The target is the rRNA maturation RNase YbeY from Candidatus Roizmanbacteria.

Target sequence: MTMLKIYFTSDSRYKIDKKFVKKYLASCWQARNLPSGALSIAFVGSRKARVLAKQYLNDDVEHPILTFPYLSHVRAFPQEKEALQGEIVICYPQVSLYAADKNQEINKVISHFIDHSLTIMASQRQKG

Starting minibinder: VEVVEVSPKEQLERIKATKKNIEELAKQLKESGGKKDPELEQAFKKMTAILTLRMELYRDMLKEEEDQ

Computed backbone of the complex, before any changes:
Amino acid sequence: MTMLKIYFTSDSRYKIDKKFVKKYLASCWQARNLPSGALSIAFVGSRKARVLAKQYLNDDVEHPILTFPYLSHVRAFPQEKEALQGEIVICYPQVSLYAADKNQEINKVISHFIDHSLTIMASQRQKG
Amino acid sequence: VEVVEVSPKEQLERIKATKKNIEELAKQLKESGGKKDPELEQAFKKMTAILTLRMELYRDMLKEEEDQ
Repeated sequence: MTMLKIYFTSDSRYKIDKKFVKKYLASCWQARNLPSGALSIAFVGSRKARVLAKQYLNDDVEHPILTFPYLSHVRAFPQEKEALQGEIVICYPQVSLYAADKNQEINKVISHFIDHSLTIMASQRQKG
Repeated sequence: VEVVEVSPKEQLERIKATKKNIEELAKQLKESGGKKDPELEQAFKKMTAILTLRMELYRDMLKEEEDQ
């Protein structure tokens, strides 16, 4: 049985269905056979998304998703609790734009973004 | 599956942990003697970006409490 702890952070302006996010993350994590541990997910606004993209990717793009895999670096980050596997940062304004553009529900778009991030994390595990 | 909604206190503890990880990575980079280590450099870049994120989130959490 894979044990997953999710650290959840969101700007109070955003109405996030935490029950849905928990359920979807747990399902995808198990389906991909990722190791037991912790995952951090944060929903941010446009400014934070741009600041992070500038710092990490050196561009000025408002990325809908930024994924920071730790799987190949878990042993290099000894101060993180519960063997943190990575950080997923979702730009909520971009969720809203995508949902409106594709005429999809917010939760559906969030699920697509989560799946994209977990694919990246899984590919990094294979690299190690 | 357990979900932890990160409180301001928890975020501060996460910031402290991130700073310590950065200090250790910086020490490892210095000890490499200028040798190229792309994975170590990427780890350092990743942790500094995460520190920025956590500090920004912490600042917003404190502003939310002041507004209430």

Nothing here has been measured: every structure and every effect on binding is a computed prediction.

## V4W

What is your call on V4W in the binder: keep, cut, or indifferent? Cut; predicted binding worsens sharply. Like valine, tryptophan makes backbone hydrogen bonds to target Ile6 and Phe8 and rests against Lys5 and Tyr7. These unchanged contacts do not explain the loss, though the bulky ring may fit poorly where binder and target strands pair.

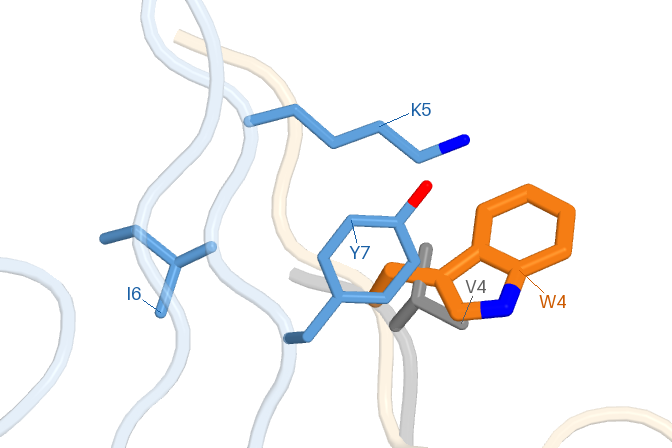
V4W beside target Lys5, Ile6 and Tyr7, with the old side chain gray, the new one orange and target residues blue. In every panel, a dashed line is a polar contact in that particular model; the text goes by what most predictions agree on, which may be fewer bonds.

## Q11I

Would the Q11I variant hurt the binder's grip? Yes, it is predicted to weaken it greatly. Gln11, in the binder's first helix, only grazes target Thr9, and isoleucine finds no lasting partner. The damage may be indirect, since nearby binder Arg14 loses its hydrogen bond to target Ser40 and its salt bridge to Glu87.

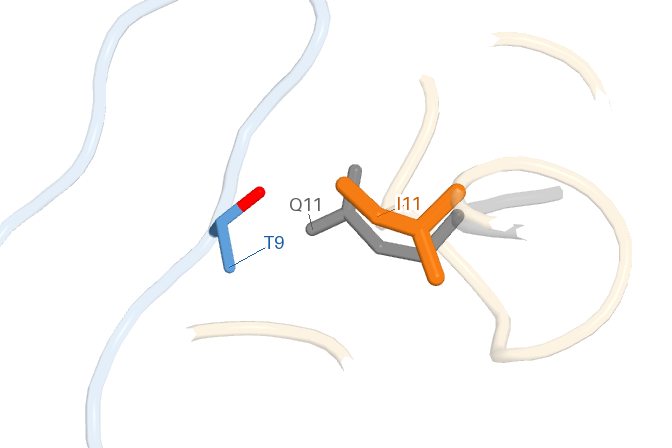
Q11I beside target Thr9.

## A17Q, E56D and L57I

Does the design bind better with A17Q, E56D and L57I? Yes, predicted binding improves, and this variant becomes the parent sequence. Gln17 meets target Glu80, where alanine met Gln79. In the binder's second helix, the shorter Asp56 stays against target Lys48 but lacks the salt bridge to Arg47 in this model, while Ile57 retains leucine's contacts with target Thr9 and Lys48. No single mutation can take the credit.

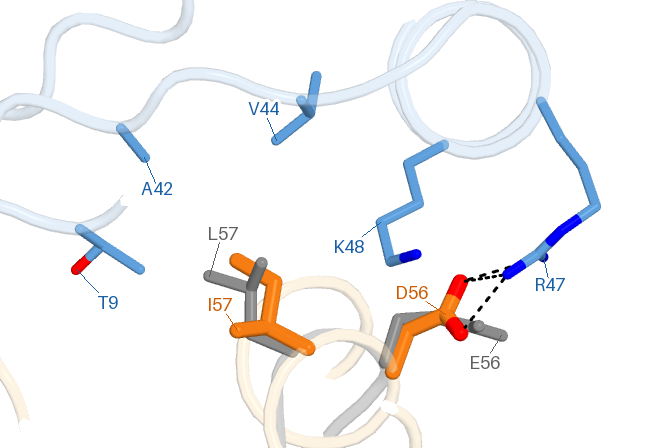
L57I and E56D with target Thr9, Arg47 and Lys48.

## E2M, K20Y and D56E

Does binding rise after E2M, K20Y and D56E? No, it is predicted to fall. Met2 preserves the backbone pairing with target Leu4 and Ile6. However, Tyr20 only brushes target Gln79, and Glu56 only brushes target Lys48 and Val51, where the old residues sat closer to Gln79 and Lys48. Looser helix contacts may contribute to the loss.

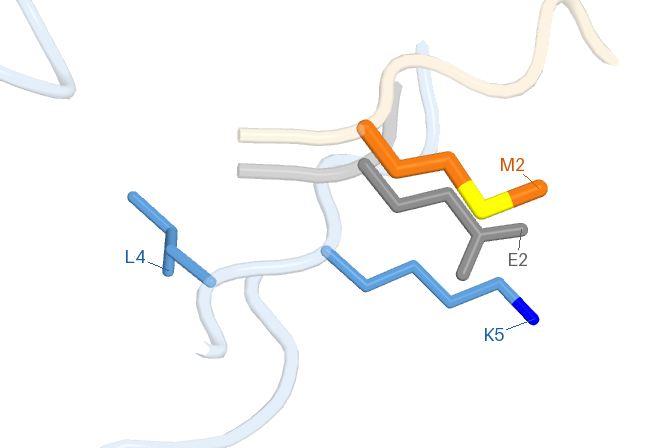
E2M beside target Leu4 and Lys5.

## V4T, V6E and R14K

Do V4T, V6E and R14K favour or disfavour binding? They strongly disfavour it in the prediction. The strand pairing survives, and Glu6 adds a hydrogen bond to target Thr9, but Lys14 lacks arginine's hydrogen bonds to target Thr9 and Ser40. That loss could matter, as could replacing two valines with polar residues against the ring of target Tyr7.

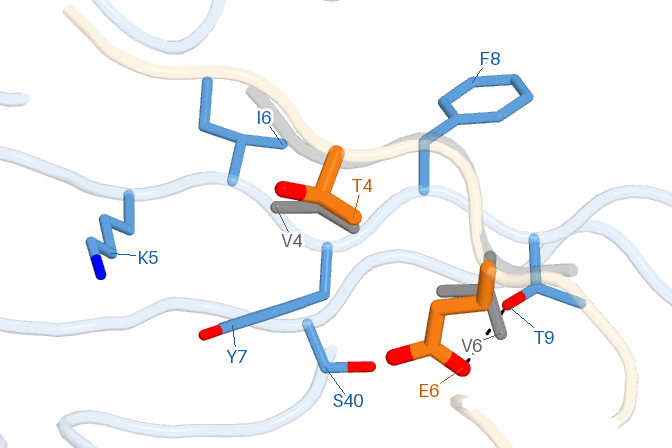
V4T and V6E along target Lys5 to Thr9, with Ser40.

## A49Q

Should we keep A49Q, cut it, or stay indifferent? Cut it; modelled binding is much worse. Binder Ala49 sits against target Gln55, whereas glutamine contacts target Tyr56 and forms a hydrogen bond involving the backbone. Farther along, binder Glu39 loses target Leu71 and His73. Perhaps the longer side chain disturbs how the second helix seats.

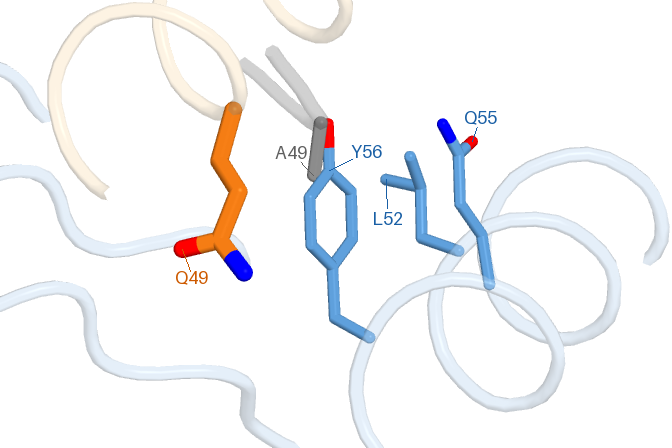
A49Q with target Leu52, Gln55 and Tyr56.

## L25P

Would L25P loosen the binder's hold? Yes, binding is expected to weaken. Binder Leu25 leans on target Phe77, and proline gives up that hydrophobic contact. Proline also lacks the backbone NH used in helical hydrogen bonding, so it may unsettle the first helix.

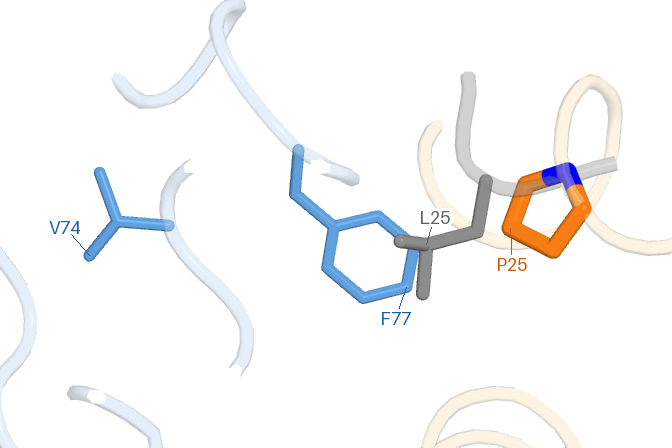
L25P near target Val74 and Phe77.

## V6M

Is the target bound better with V6M? Yes, the prediction improves, and V6M joins the parent sequence. Just past the binder's strand, Met6 keeps the contacts with target Tyr7 and Phe8, including the backbone hydrogen bond, and also reaches Thr9. A longer, flexible hydrophobic side chain plausibly covers this surface better. Meanwhile, binder Arg14 trades its hydrogen bonds to target Thr9 and Ser40 for a salt bridge to Glu80, so those bonds appear dispensable.

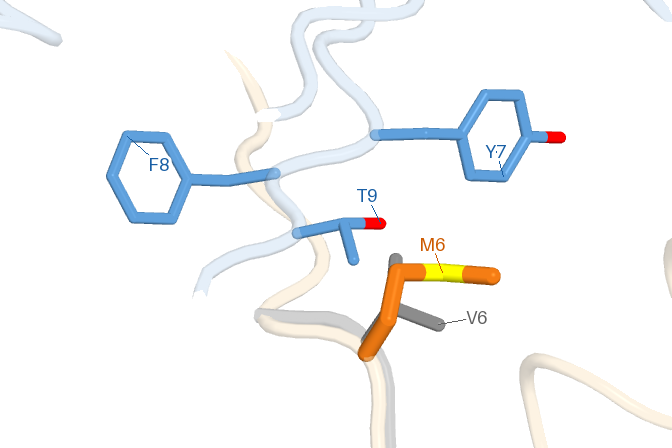
V6M with target Tyr7, Phe8 and Thr9.

## A49S

Can you tell whether binding rises after A49S? It stays about flat in the prediction, so alanine remains. Serine keeps the contact with target Gln55 and adds Tyr56. Set beside the glutamine result, this suggests that the site accepts polarity if the side chain is small.

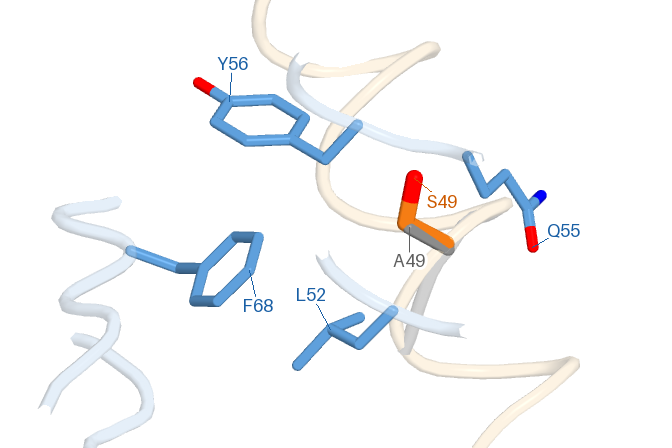
A49S among target Leu52, Gln55, Tyr56 and Phe68.

## E2V, Q42N and I50Y

Do E2V, Q42N and I50Y work for or against binding? Heavily against it, the model predicts. Val2 loses the backbone pairing with target Ile6, and Asn42 loses a faint contact with target Tyr56. Tyr50 adds target Leu52 to isoleucine's partners, Phe68 and Glu87, but the binder shifts and its Met6 loses packing against target Phe8 and Thr9. The large ring may force that shift, although this variant does not isolate it.

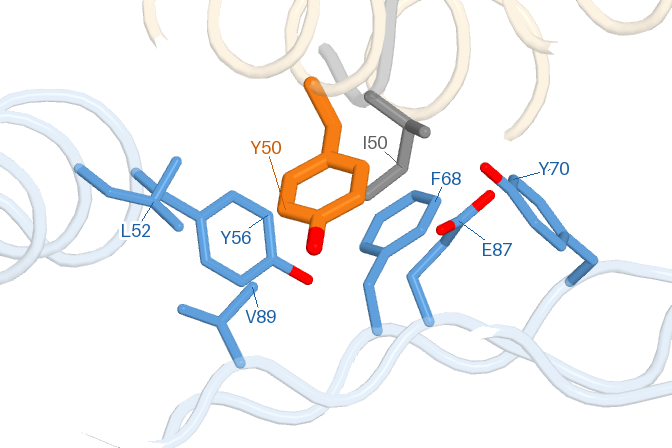
I50Y near target Leu52, Phe68 and Glu87, with the old binder overlaid on the new pose.

## M47I

What about M47I: keep, cut, or indifferent? Cut; computed binding drops steeply. Binder Met47 lies against target Tyr70 and Phe77, while isoleucine touches Leu71 instead. The binder moves, again loosening its Met6 contacts. Methionine's length and flexibility probably suit these aromatic rings in a way a shorter, branched side chain cannot match.

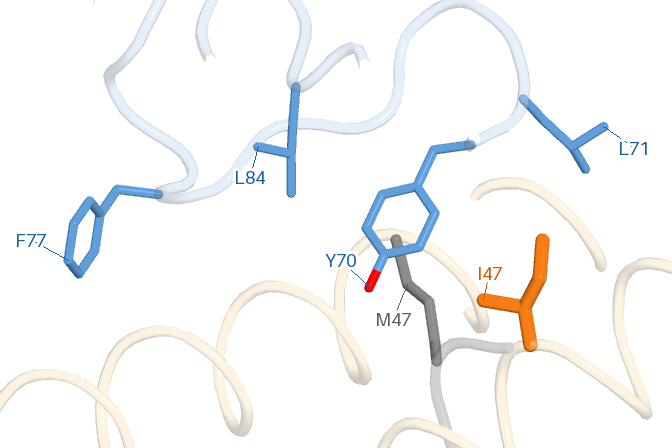
M47I among target Tyr70, Leu71, Phe77 and Leu84.

## Q17K

Would Q17K hurt the grip on the target? No, predicted binding holds steady, and the parent sequence keeps glutamine. Lysine stays beside target Glu80 and leaves Gln79, which gains a hydrogen bond from binder Asn21. Despite the opposite charges, the lysine forms no salt bridge with target Glu80.

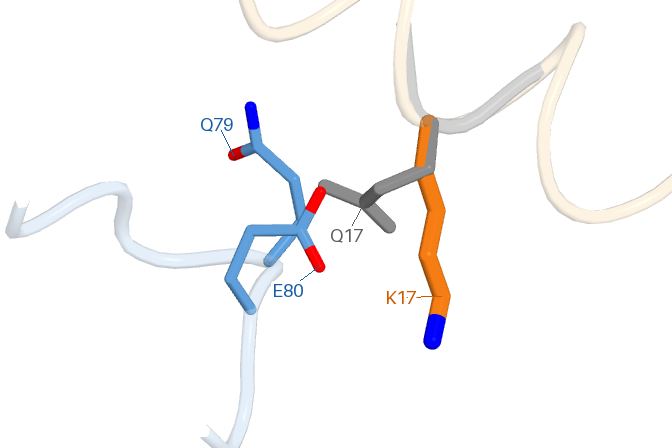
Q17K beside target Gln79 and Glu80.

## I50H

Does the binder do better with I50H? No, its predicted binding is worse. Histidine retains the contacts with target Phe68 and Glu87 and even hydrogen-bonds to the latter. That bond may not repay the cost of burying a polar ring where isoleucine offers a hydrophobic surface.

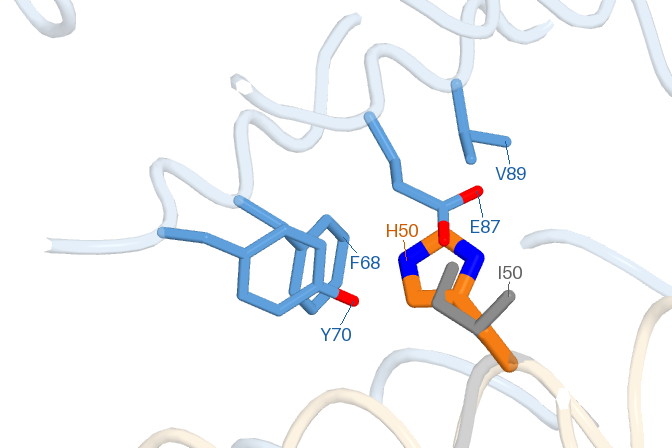
I50H among target Phe68, Tyr70, Glu87 and Val89.

## Q11E, E24G and R54L

Will binding rise after Q11E, E24G and R54L? No, it falls in the model. Glu11 gains a hydrogen bond to target Thr9, but Gly24 loses contact with target Pro78, and Leu54 cannot make arginine's salt bridge to target Glu87. Either loss could contribute, as could glycine's tendency to destabilise helices.

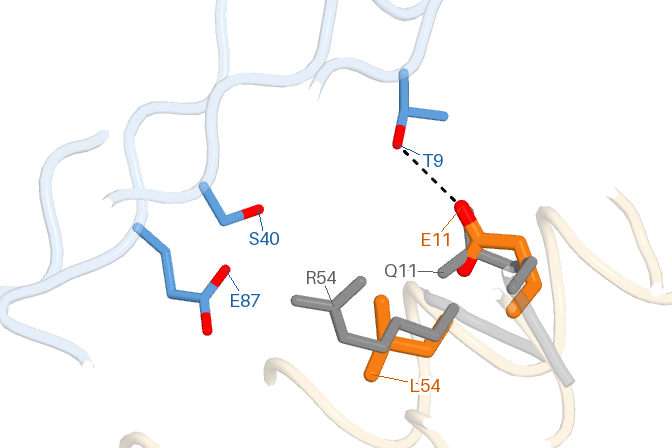
R54L and Q11E with target Thr9, Ser40 and Glu87.

## Q17L, K20R and Q28A

Would you say Q17L, K20R and Q28A favour or disfavour binding? They are predicted to do neither, and are not carried forward. Leu17 keeps target Gln79 but loses Glu80, Arg20 meets that same glutamine more closely than lysine does, and Ala28 still only skims target Arg75. These first-helix positions seem tolerant, though opposing effects could cancel.

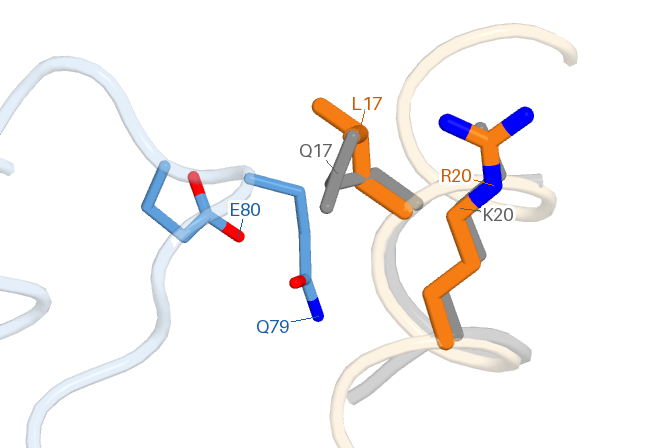
Q17L and K20R beside target Gln79 and Glu80.

## T48I

How would you call T48I: keep, cut, or indifferent? Cut; predicted binding is far worse. Binder Thr48 makes only glancing contact with target Gln55, yet the isoleucine variant cannot be placed reliably on the target. There are therefore no trustworthy new contacts to explain the result.

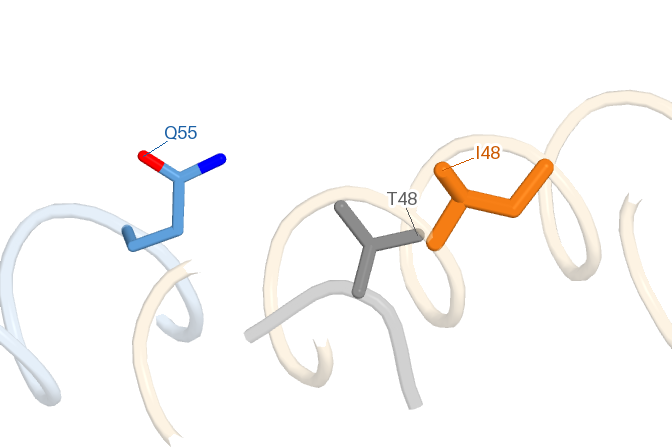
T48I near target Gln55.

## V1F, A49M and I57V

Would V1F, A49M and I57V weaken the grip? Yes, modelled binding declines. Phe1 adds target Lys22 and Lys23 to its contacts and Met49 adds target Tyr56, but Val57 no longer reaches target Thr9. Binder Lys45 also loses target Tyr56, and binder Thr52 its hydrogen bond to target Gln55. Crowding at position 49 would fit the earlier variants, but remains an inference.

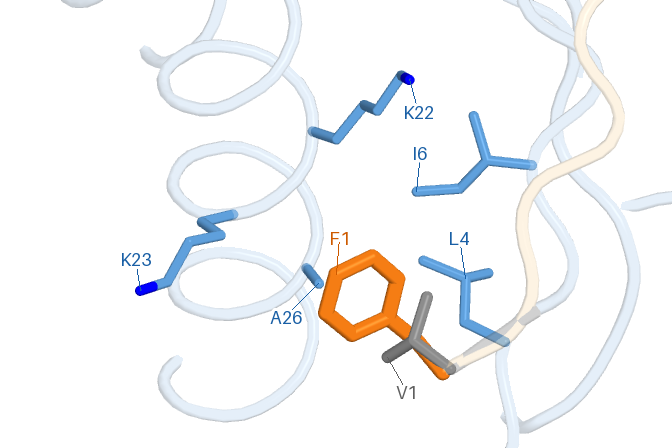
V1F with target Ile6, Lys22, Lys23 and Ala26.

## What YbeY wants from a binder

The best design carries V6M, A17Q, E56D and L57I, and is predicted to bind far better than the starting minibinder, with a confidently modelled interface.

Final sequence: VEVVEMSPKEQLERIKQTKKNIEELAKQLKESGGKKDPELEQAFKKMTAILTLRMDIYRDMLKEEEDQ

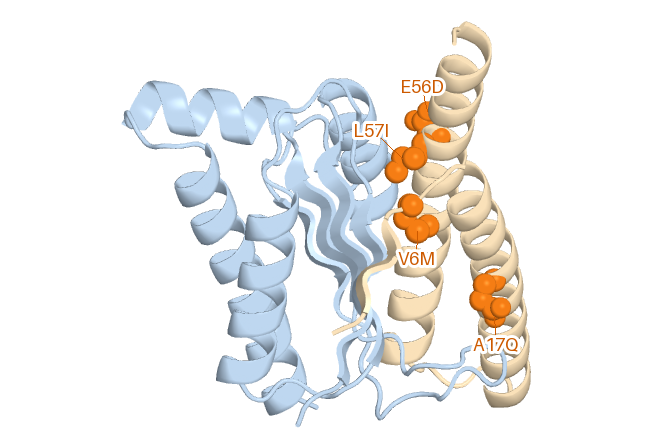
The final complex, with the target pale blue, the binder pale orange and side chains that differ from the start as orange spheres.

The predictions favour a binder strand whose backbone pairs with target Leu4, Ile6 and Phe8. Beside target Tyr7, they prefer compact valine to tryptophan at binder position 4, and the longer hydrophobic reach of methionine at position 6.

On the helices, they favour hydrophobic side chains against the target's aromatic rings: binder Leu25 at target Phe77, flexible Met47 at target Tyr70 and Phe77, and aliphatic Ile50 at target Phe68. Binder position 49 does best when small. Complementary charges surround these contacts in the final model, with binder Arg14 and Arg54 bridging to target Glu80 and Glu87, and binder Asp56 and Asp60 to target Arg47 and Lys48, although none is tested alone. Binder position 17 appears to allow variety.

The predictions argue against rings at binder position 50, isoleucine at 47 and proline at 25. They also disfavour isoleucine in place of binder Gln11 or Thr48, so a residue that hardly meets the target is not necessarily free to change.